Target, a CinA family protein from Gammaproteobacteria (possibly a single domain of it): MQDIARNVVKNAINCKVNLSVAESCTGGLISKLITDIPGSSNCFSQGLVTYSDDAKTKLLGINTEDLLRFGAVSEFTAKKMAERVAKINNSDFSLAVTGIAGPTGGTVEKPVGTVWIAWGVKIQDKFALESELFVFSGDRNEIRNQSAIMALLGINERIKISKSV

Starting binder, a nanobody (VHH): QVQLQESGGGLVQAGGSLRLSCAVSGIIFSRAILYWYRQAPGKQRELVAIILNQVNTWYADSAKGRFTISRDNTKNTVYLQMDNLKPEDTAVYYCNALWDDEEYWGQGTQVTVSS

Predicted structure:
């Protein structure tokens, strides 16, 4: 995991872009992995842990009726988290993670291990938002680790693509 | 005691293929995240591929379309199939496992691609 975070920080600094992170089920793991890298303050100033629905409303301004309608673990909410954390921090790139790490909280439709990851890329004052659904296996820590790995790999790819254009 | 043992390295001509294996003991292999890294002479170690489970994989740009990571949970073994090898693929290849919040490394296997 550290080598992945190191590549994210290196590429973000080289491209002179800044990053923001909104975490729910990962509980700050992604922000820790980024800040473990010396020099990360040159590309990363803010990670928000919005662990509850109330926190998503209060910290990110996500509409309460939308959270009730779509649920905290949804494509809508993941994309909104990524959009809002980037807007608040005026970031070039963002990522958001929301999911069910377990051991409880799963349903037939959204079993334990269901995780939405979203990425935002700033284009002329708007964000291009992409998302991906995963169903990870394992215990709570294993689900959180897999989520962090895929989130960091995804933001690194988007930074690298922006450089080549 | 956790042990990772790479094998399948060697000398191969450009355009050839190799299959690396890493036998893992001392962990619950089916719950581990498995990685292949490589380190070329005078270069920093780089990540080549990841396998989270039988479905979720990731590849570095240098490996996409040429390399395939796979795992056999009945043999506690992770593989790297390397096709269309190039001289720039010459490196020591390492397997790595993340299990129970700890990372474990193999000793590496040499891959040499001649033109």
């Amino acid at each position: 995991m550290q080598d992945i975070a190191r590549n994210v920080v290196k590429n973000a600094i080289n491209c002179k872009v800044n990053l923001s992170v909104a975490e729910s089920c990962t509980g700050g793991l992604i922000s820790k992995l980024i800040t473990d890298i010396p020099g990360s303050s040159n590309c990363f100033s803010q990670g928000l842990v919005t662990y509850s629905d109330d926190a998503k409303t209060k910290l990110l301004g996500i509409n309460t009726e939308d959270l009730l309608r779509f649920g905290a673990v949804s494509e809508f909410t993941a994309k909104k988290m990524a959009e809002r954390v980037a807007k608040i921090n005026n970031s070039d790139f963002s990522l958001a993670v929301t999911g069910i790490a377990g051991p409880t909280g799963g349903t037939v439709e959204k079993p334990v291990g269901t995780v939405w990851i979203a990425w935002g890329v700033k284009i002329q004052d708007k964000f291009a938002l992409e998302s991906e659904l995963f169903v990870f296996s394992g215990d709570r820590n294993e689900i959180r680790n897999q989520s962090a790995i895929m989130a960091l790999l995804g933001i690194n790819e988007r930074i690298k693509i922006s450089k080549s254009v | 005691q956790v042990q990772l043992q790479e094998s399948g390295g060697g000398l191969v001509q450009a355009g050839g293929s190799l299959r690396l294996s890493c036998a893992v003991s001392g962990i619950i292999f089916s719950r581990a995240i498995l990685y292949w890294y490589r380190q070329a002479p005078g270069k920093q170690r780089e990540l080549v591929a990841i396998i989270l489970n039988q479905v979720n994989t990731w590849y570095a740009d240098s490996a996409k379309g040429r390399f395939t990571i796979s795992r056999d949970n009945t043999k506690n073994t992770v593989y790297l199939q390397m096709d269309n090898l190039k001289p720039e693929d010459t490196a020591v290849y390492y397997c790595n496992a993340l299990w129970d919040d700890e990372e474990y490394w193999g000793q590496g296997t040499q891959v040499t691609v001649s033109s």

The site is largely helical. One helix of the target presents the polar N141, E142, N145 and Q146, followed by the hydrophobic I149, M150 and L153, and then E157. Beside it lie strand residues F134 and V135 and a loop from F136 to D139. The target's N-terminal region, including M1, D3 and I4, completes the surface. Residues are numbered sequentially along each chain, so binder positions follow no antibody numbering scheme.

The starting nanobody meets this site with all three CDRs and with framework residues Y37, R45 and L47, which face the target's D3 and I4. All structures and effects described here are computed predictions, with no experiment to confirm them. Each variant is built on, and compared with, the working design, meaning the best one up to that point.

## R31N/L52I

Mutating R31 in CDR1 and L52 in CDR2 together gives a predicted loss. The binder's R31 forms salt bridges with target D139 and E142, whereas the neutral N31 only hydrogen-bonds to and rests against E142. I52 keeps the leucine's contacts with target Q146 and M150 but exchanges F136 for I149.

Elsewhere, binder Y37, I50 and N56 pick up contacts with target D3, L153 and F134, respectively, while binder L47 leaves target I4. The missing charge is a plausible cause, though this variant cannot separate the two mutations. Neither is kept.

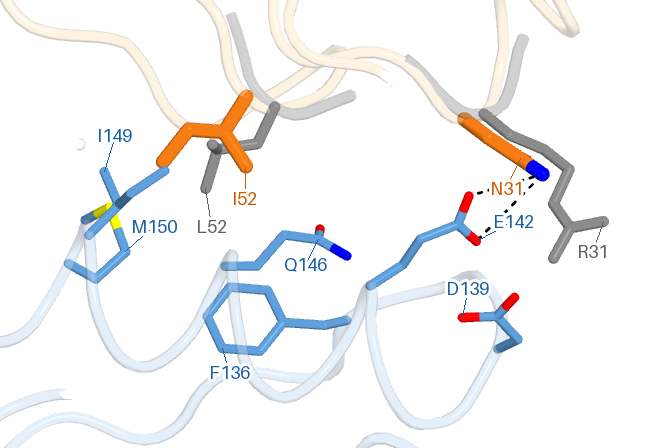
R31N and L52I near target F136, D139, E142, Q146, I149 and M150, with old side chains in gray, new ones in orange and target residues in blue. Each close-up shows one of several predicted models, with close polar atoms joined by dashes; a bond that most other predictions lack is treated as absent in the text.

## R31N/N56M

With R31N paired with N56M in CDR2, the nanobody is far less likely to bind, by the model. The original N56 only grazes target F134 and F136. Methionine is longer and more hydrophobic, which could in principle suit those rings, but the variant has no reliable predicted placement on the target. There are therefore no new contacts to explain the result, and the starting sequence remains the working design.

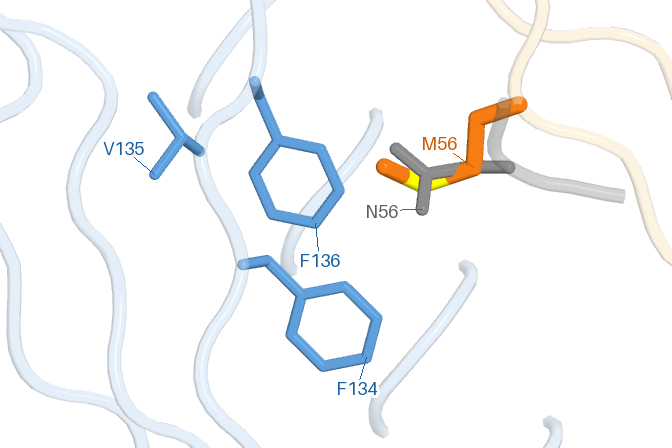
N56M beside target F134, V135 and F136.

## E103L

E103L, in CDR3, is a predicted loss. The glutamate hydrogen-bonds to the backbone of target M1, which a leucine side chain cannot do, and L103 finds no lasting contact in its place. Binder I50 gains target L153 and binder L47 loses target I4. The position appears better served by a polar group that can engage the end of the target chain, and E103 stays.

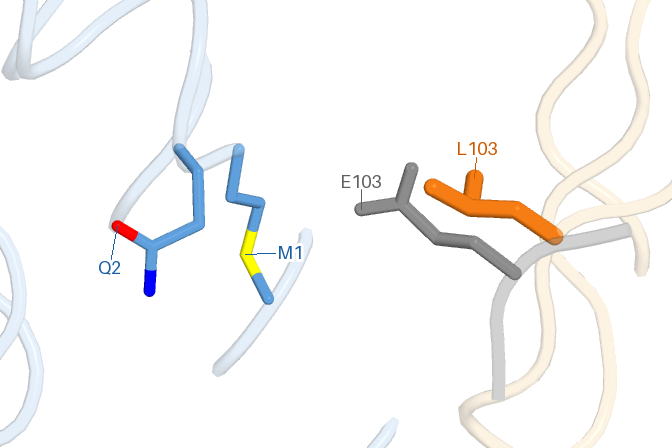
E103L next to target M1 and Q2.

## R31I

Placing isoleucine at CDR1 position 31 brings a large predicted loss. R31I removes the positive charge that pairs with target D139 and E142 and offers these carboxylates a branched hydrocarbon instead. The variant cannot be placed on the target with confidence, so its own contacts are unknown. A likely reading is that this acidic patch needs a charged, or at least polar, partner. The mutation is dropped.

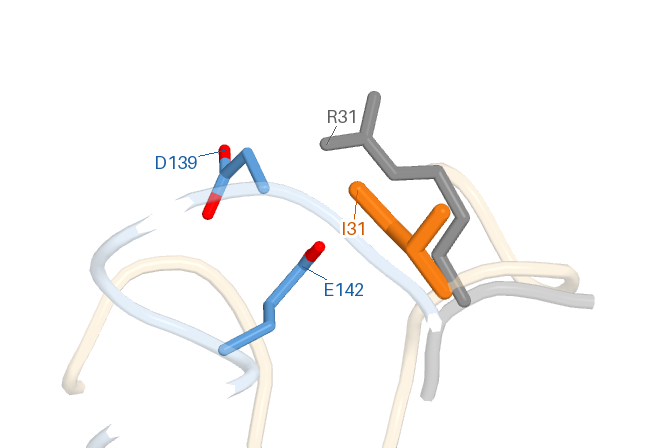
R31I with target D139 and E142.

## W58D

By the model, W58D in CDR2 makes the nanobody less likely to bind. The tryptophan lies against target L153 and donates a hydrogen bond to E157. Aspartate hardly reaches L153 and makes no bond to E157, and binder L47 also loses target I4. The small acid probably leaves hydrophobic surface uncovered while putting a negative charge near a glutamate. W58 is retained.

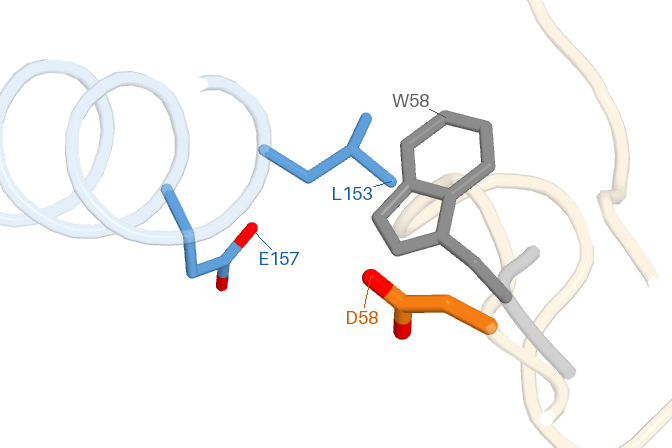
W58D alongside target L153 and E157.

## R31N

R31N on its own comes out as a predicted loss. The asparagine still sits against target E142, but the salt bridges to D139 and E142 are gone. Its effect is milder than that of isoleucine, perhaps because an amide is easier to accommodate beside carboxylates.

This mutation alone could account for the direction of the R31N/L52I result. It falls short of the large drop with R31N/N56M, which suggests that N56M adds a cost, at least in that pairing. The working design is unchanged.

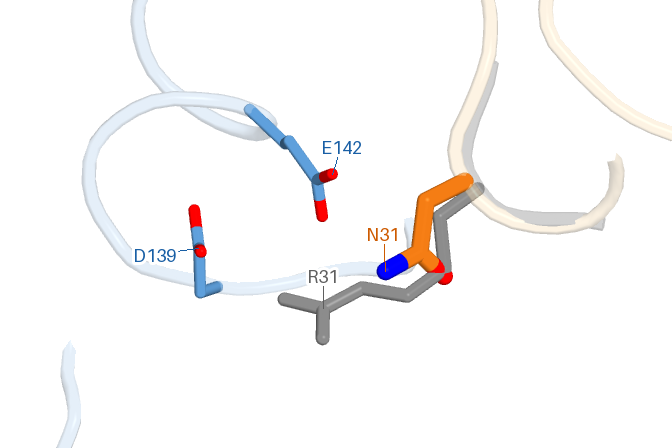
R31N facing target D139 and E142.

## D101V

The CDR3 mutation D101V leaves the nanobody less likely to bind, according to the model. D101 hydrogen-bonds to target N141 and N145, which lie one helical turn apart. Valine is similar in size but has no side-chain acceptor, and it holds no consistent contact with the target. The lost hydrogen bonds are the simplest explanation, and aspartate stays.

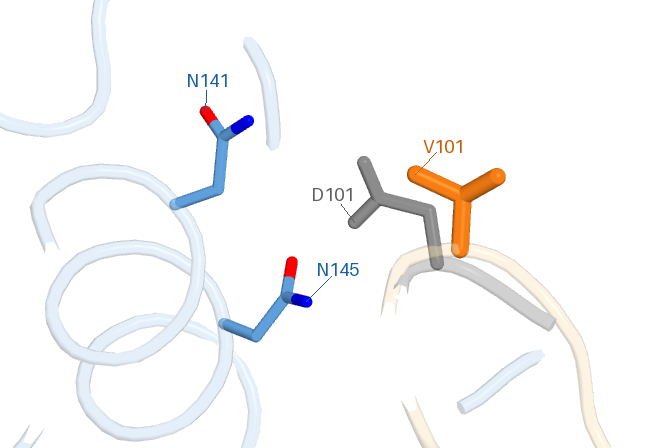
D101V by target N141 and N145.

## L52Y/D101P

Combining L52Y in CDR2 with D101P in CDR3 produces a large predicted loss. In the working design, L52 fits against target F136, Q146 and M150, and D101 bonds to N141 and N145. Tyrosine may be too bulky for the first site, while proline removes the carboxylate and restricts the loop's backbone. With no dependable predicted complex and both changes made at once, the cause remains open. Both are discarded.

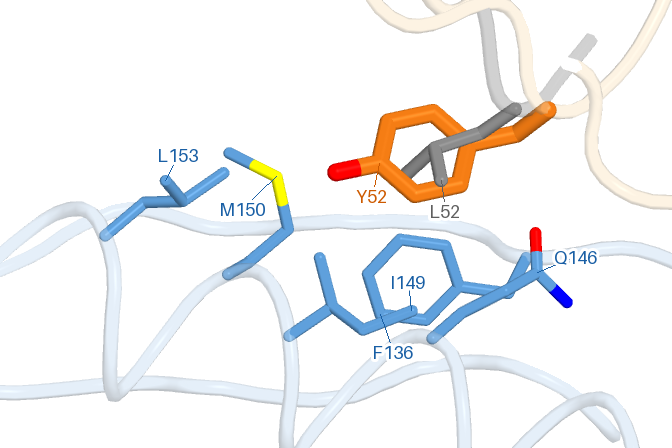
L52Y among target F136, Q146, I149, M150 and L153.

## W58Y

W58Y, in CDR2, has essentially no predicted effect. Tyrosine keeps the packing against target L153, although the hydrogen bond to E157 disappears, as does the contact between binder L47 and target I4. W58D also gives up both of those, yet fares worse. The comparison suggests that an aromatic ring covering L153 matters more than the bond to E157. With nothing gained, the working design keeps W58.

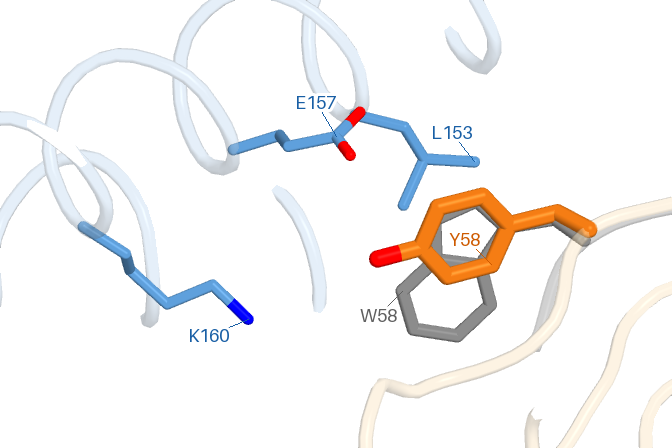
W58Y near target L153, E157 and K160.

## R31K

Exchanging arginine for lysine in CDR1, R31K, yields a predicted gain. K31 keeps the salt bridge to target D139 and still packs against E142, though it no longer forms a salt bridge with it. In CDR2, binder L52 now also reaches target I149, and binder N53 hydrogen-bonds to Q146.

Together with the asparagine and isoleucine variants, this points to a preference for positive charge at position 31. The local contacts do not explain why lysine beats arginine, but its smaller end group may let CDR2 settle more closely. R31K enters the working design.

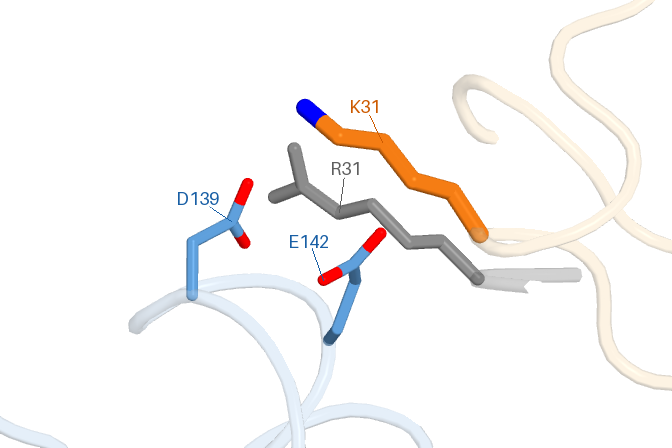
R31K opposite target D139 and E142.

## L52V

Shortening CDR2 residue 52 with L52V makes the nanobody less likely to bind, by the model. Leucine spans target F136, Q146, I149 and M150, whereas valine reaches only Q146. Binder W58 also loses target M150, L47 loses I4, and Q44 loses a hydrogen bond to K10. New contacts from binder Y37 to target D3, and from I50 to I4 and L153, do not compensate. Valine seems too short to fill the hydrophobic patch, so L52 remains.

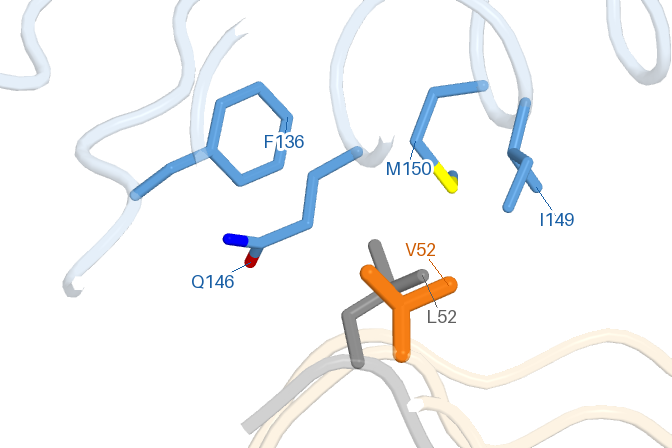
L52V with target F136, Q146, I149 and M150.

## L52E

For L52E, at the same CDR2 position, the predicted loss is large. Glutamate would put a charge where leucine packs against target F136, I149 and M150, with no positive partner among them. The variant has no trustworthy predicted arrangement on the target, so the cost of burying that charge is an inference. The working design still carries R31K alone.

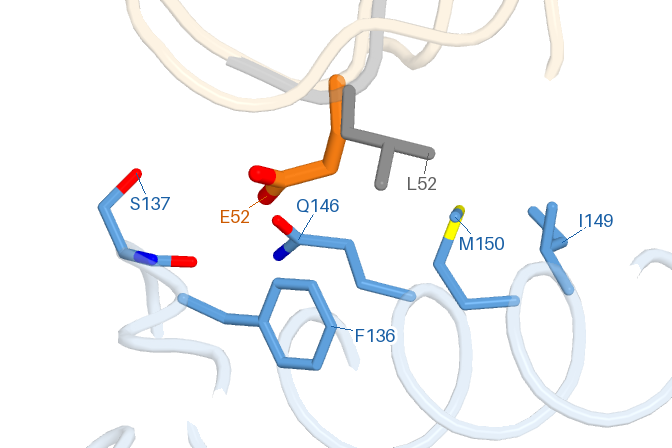
L52E, laid onto the working design's pose, with target F136, S137, Q146, I149 and M150.

## N53L

With N53L in CDR2, the model finds the nanobody more likely to bind. The asparagine hydrogen-bonds to target Q146. Leucine packs against S137, E142 and Q146, and a hydrogen bond to Q146 now comes from its backbone. Binder K31 regains a salt bridge with target E142 and binder Q54 settles on S137, while L52 slips off I149.

Polar residues have carbon atoms to pack against too, and leucine probably benefits from covering these without giving up a bond to Q146. N53L joins R31K in the working design.

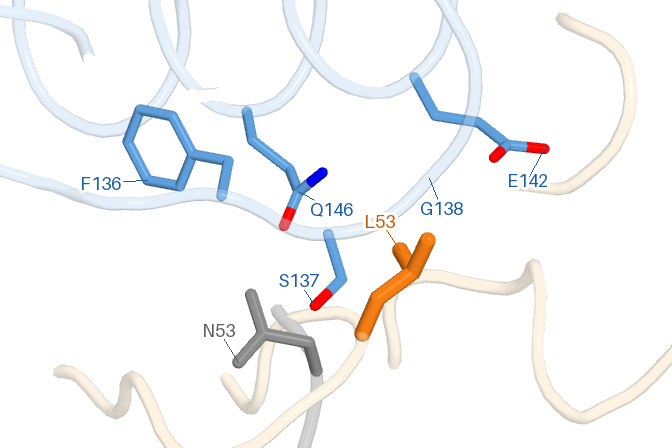
N53L beside target F136, S137, G138, E142 and Q146.

## I33Q/D101E

I33Q in CDR1 and D101E in CDR3 together amount to a large predicted loss. I33 rests on target Q146 and I149, but glutamine keeps only Q146. E101, a carbon longer than aspartate, holds the hydrogen bond to target N145 and loses the one to N141. The backbone bond from binder L53 to target Q146 also disappears. Poorer hydrophobic cover and an overlong acid may both contribute, but their shares cannot be separated. Neither is carried forward.

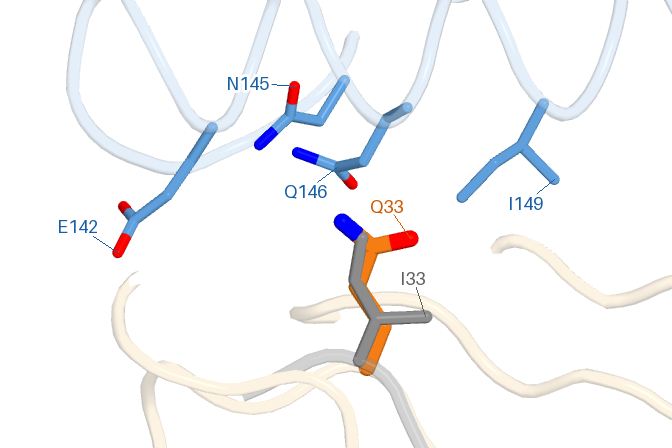
I33Q near target E142, N145, Q146 and I149.

## Y35F/I50V

Y35F at the end of CDR1, combined with I50V in CDR2, is a predicted gain. Y35 only brushes target M1, I4 and I149, whereas F35, lacking the hydroxyl, packs against I149. I50 is in marginal contact with target I4, I149 and L153, and V50 just skims L153. Binder I33 adds packing on target N145, and binder W58 on E157.

Trimming both side chains may let this face sit closer to the helix, though neither mutation is tested alone. Both enter the working design.

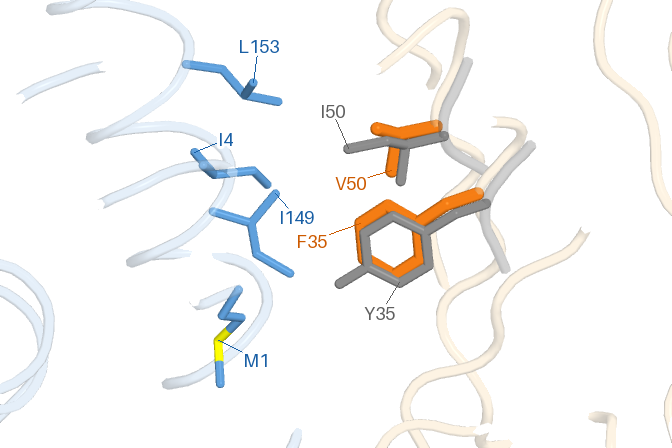
Y35F and I50V with target M1, I4, I149 and L153.

## The resulting design

The best design overall is R31K/Y35F/I50V/N53L. By the model, it is far more likely to bind than the starting nanobody, and its interface is predicted with confidence.

Final sequence: QVQLQESGGGLVQAGGSLRLSCAVSGIIFSKAILFWYRQAPGKQRELVAVILLQVNTWYADSAKGRFTISRDNTKNTVYLQMDNLKPEDTAVYYCNALWDDEEYWGQGTQVTVSS

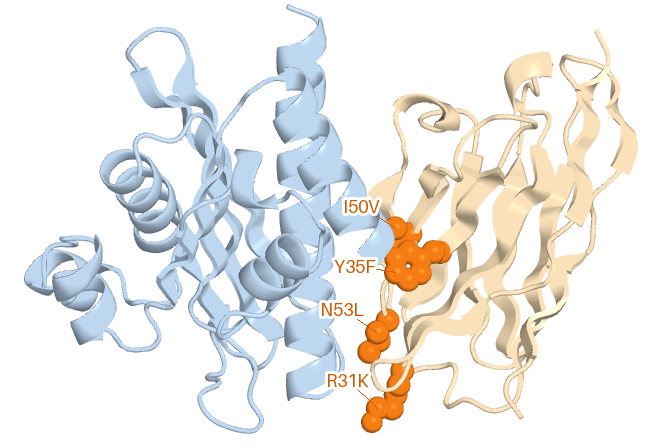
The final complex, with the target in pale blue, the binder in pale orange and the side chains that differ from the start as orange spheres.

## What the target wants

The predictions favor a positive charge at binder position 31, preferably lysine, facing target D139 and E142. Along the hydrophobic part of the helix, they favor leucine at 52 against F136 and M150, and an aromatic ring at 58 over L153. Binder I33 and F35 cover target I149, although the evidence for each comes from paired mutations, with F35 accompanied by V50. Leucine at 53 suits the surface formed by target S137, E142 and Q146.

Polar contacts in CDR3 are worth keeping: aspartate at 101 for target N141 and N145, and glutamate at 103 for the M1 backbone. Framework residues Y37, R45 and L47 meet target D3 and I4 in the final complex, but no variant mutates them.

The predictions argue against neutralizing position 31, shortening the leucine at 52, placing an acid at 52 or 58, or replacing the acids at 101 and 103 with hydrophobic side chains.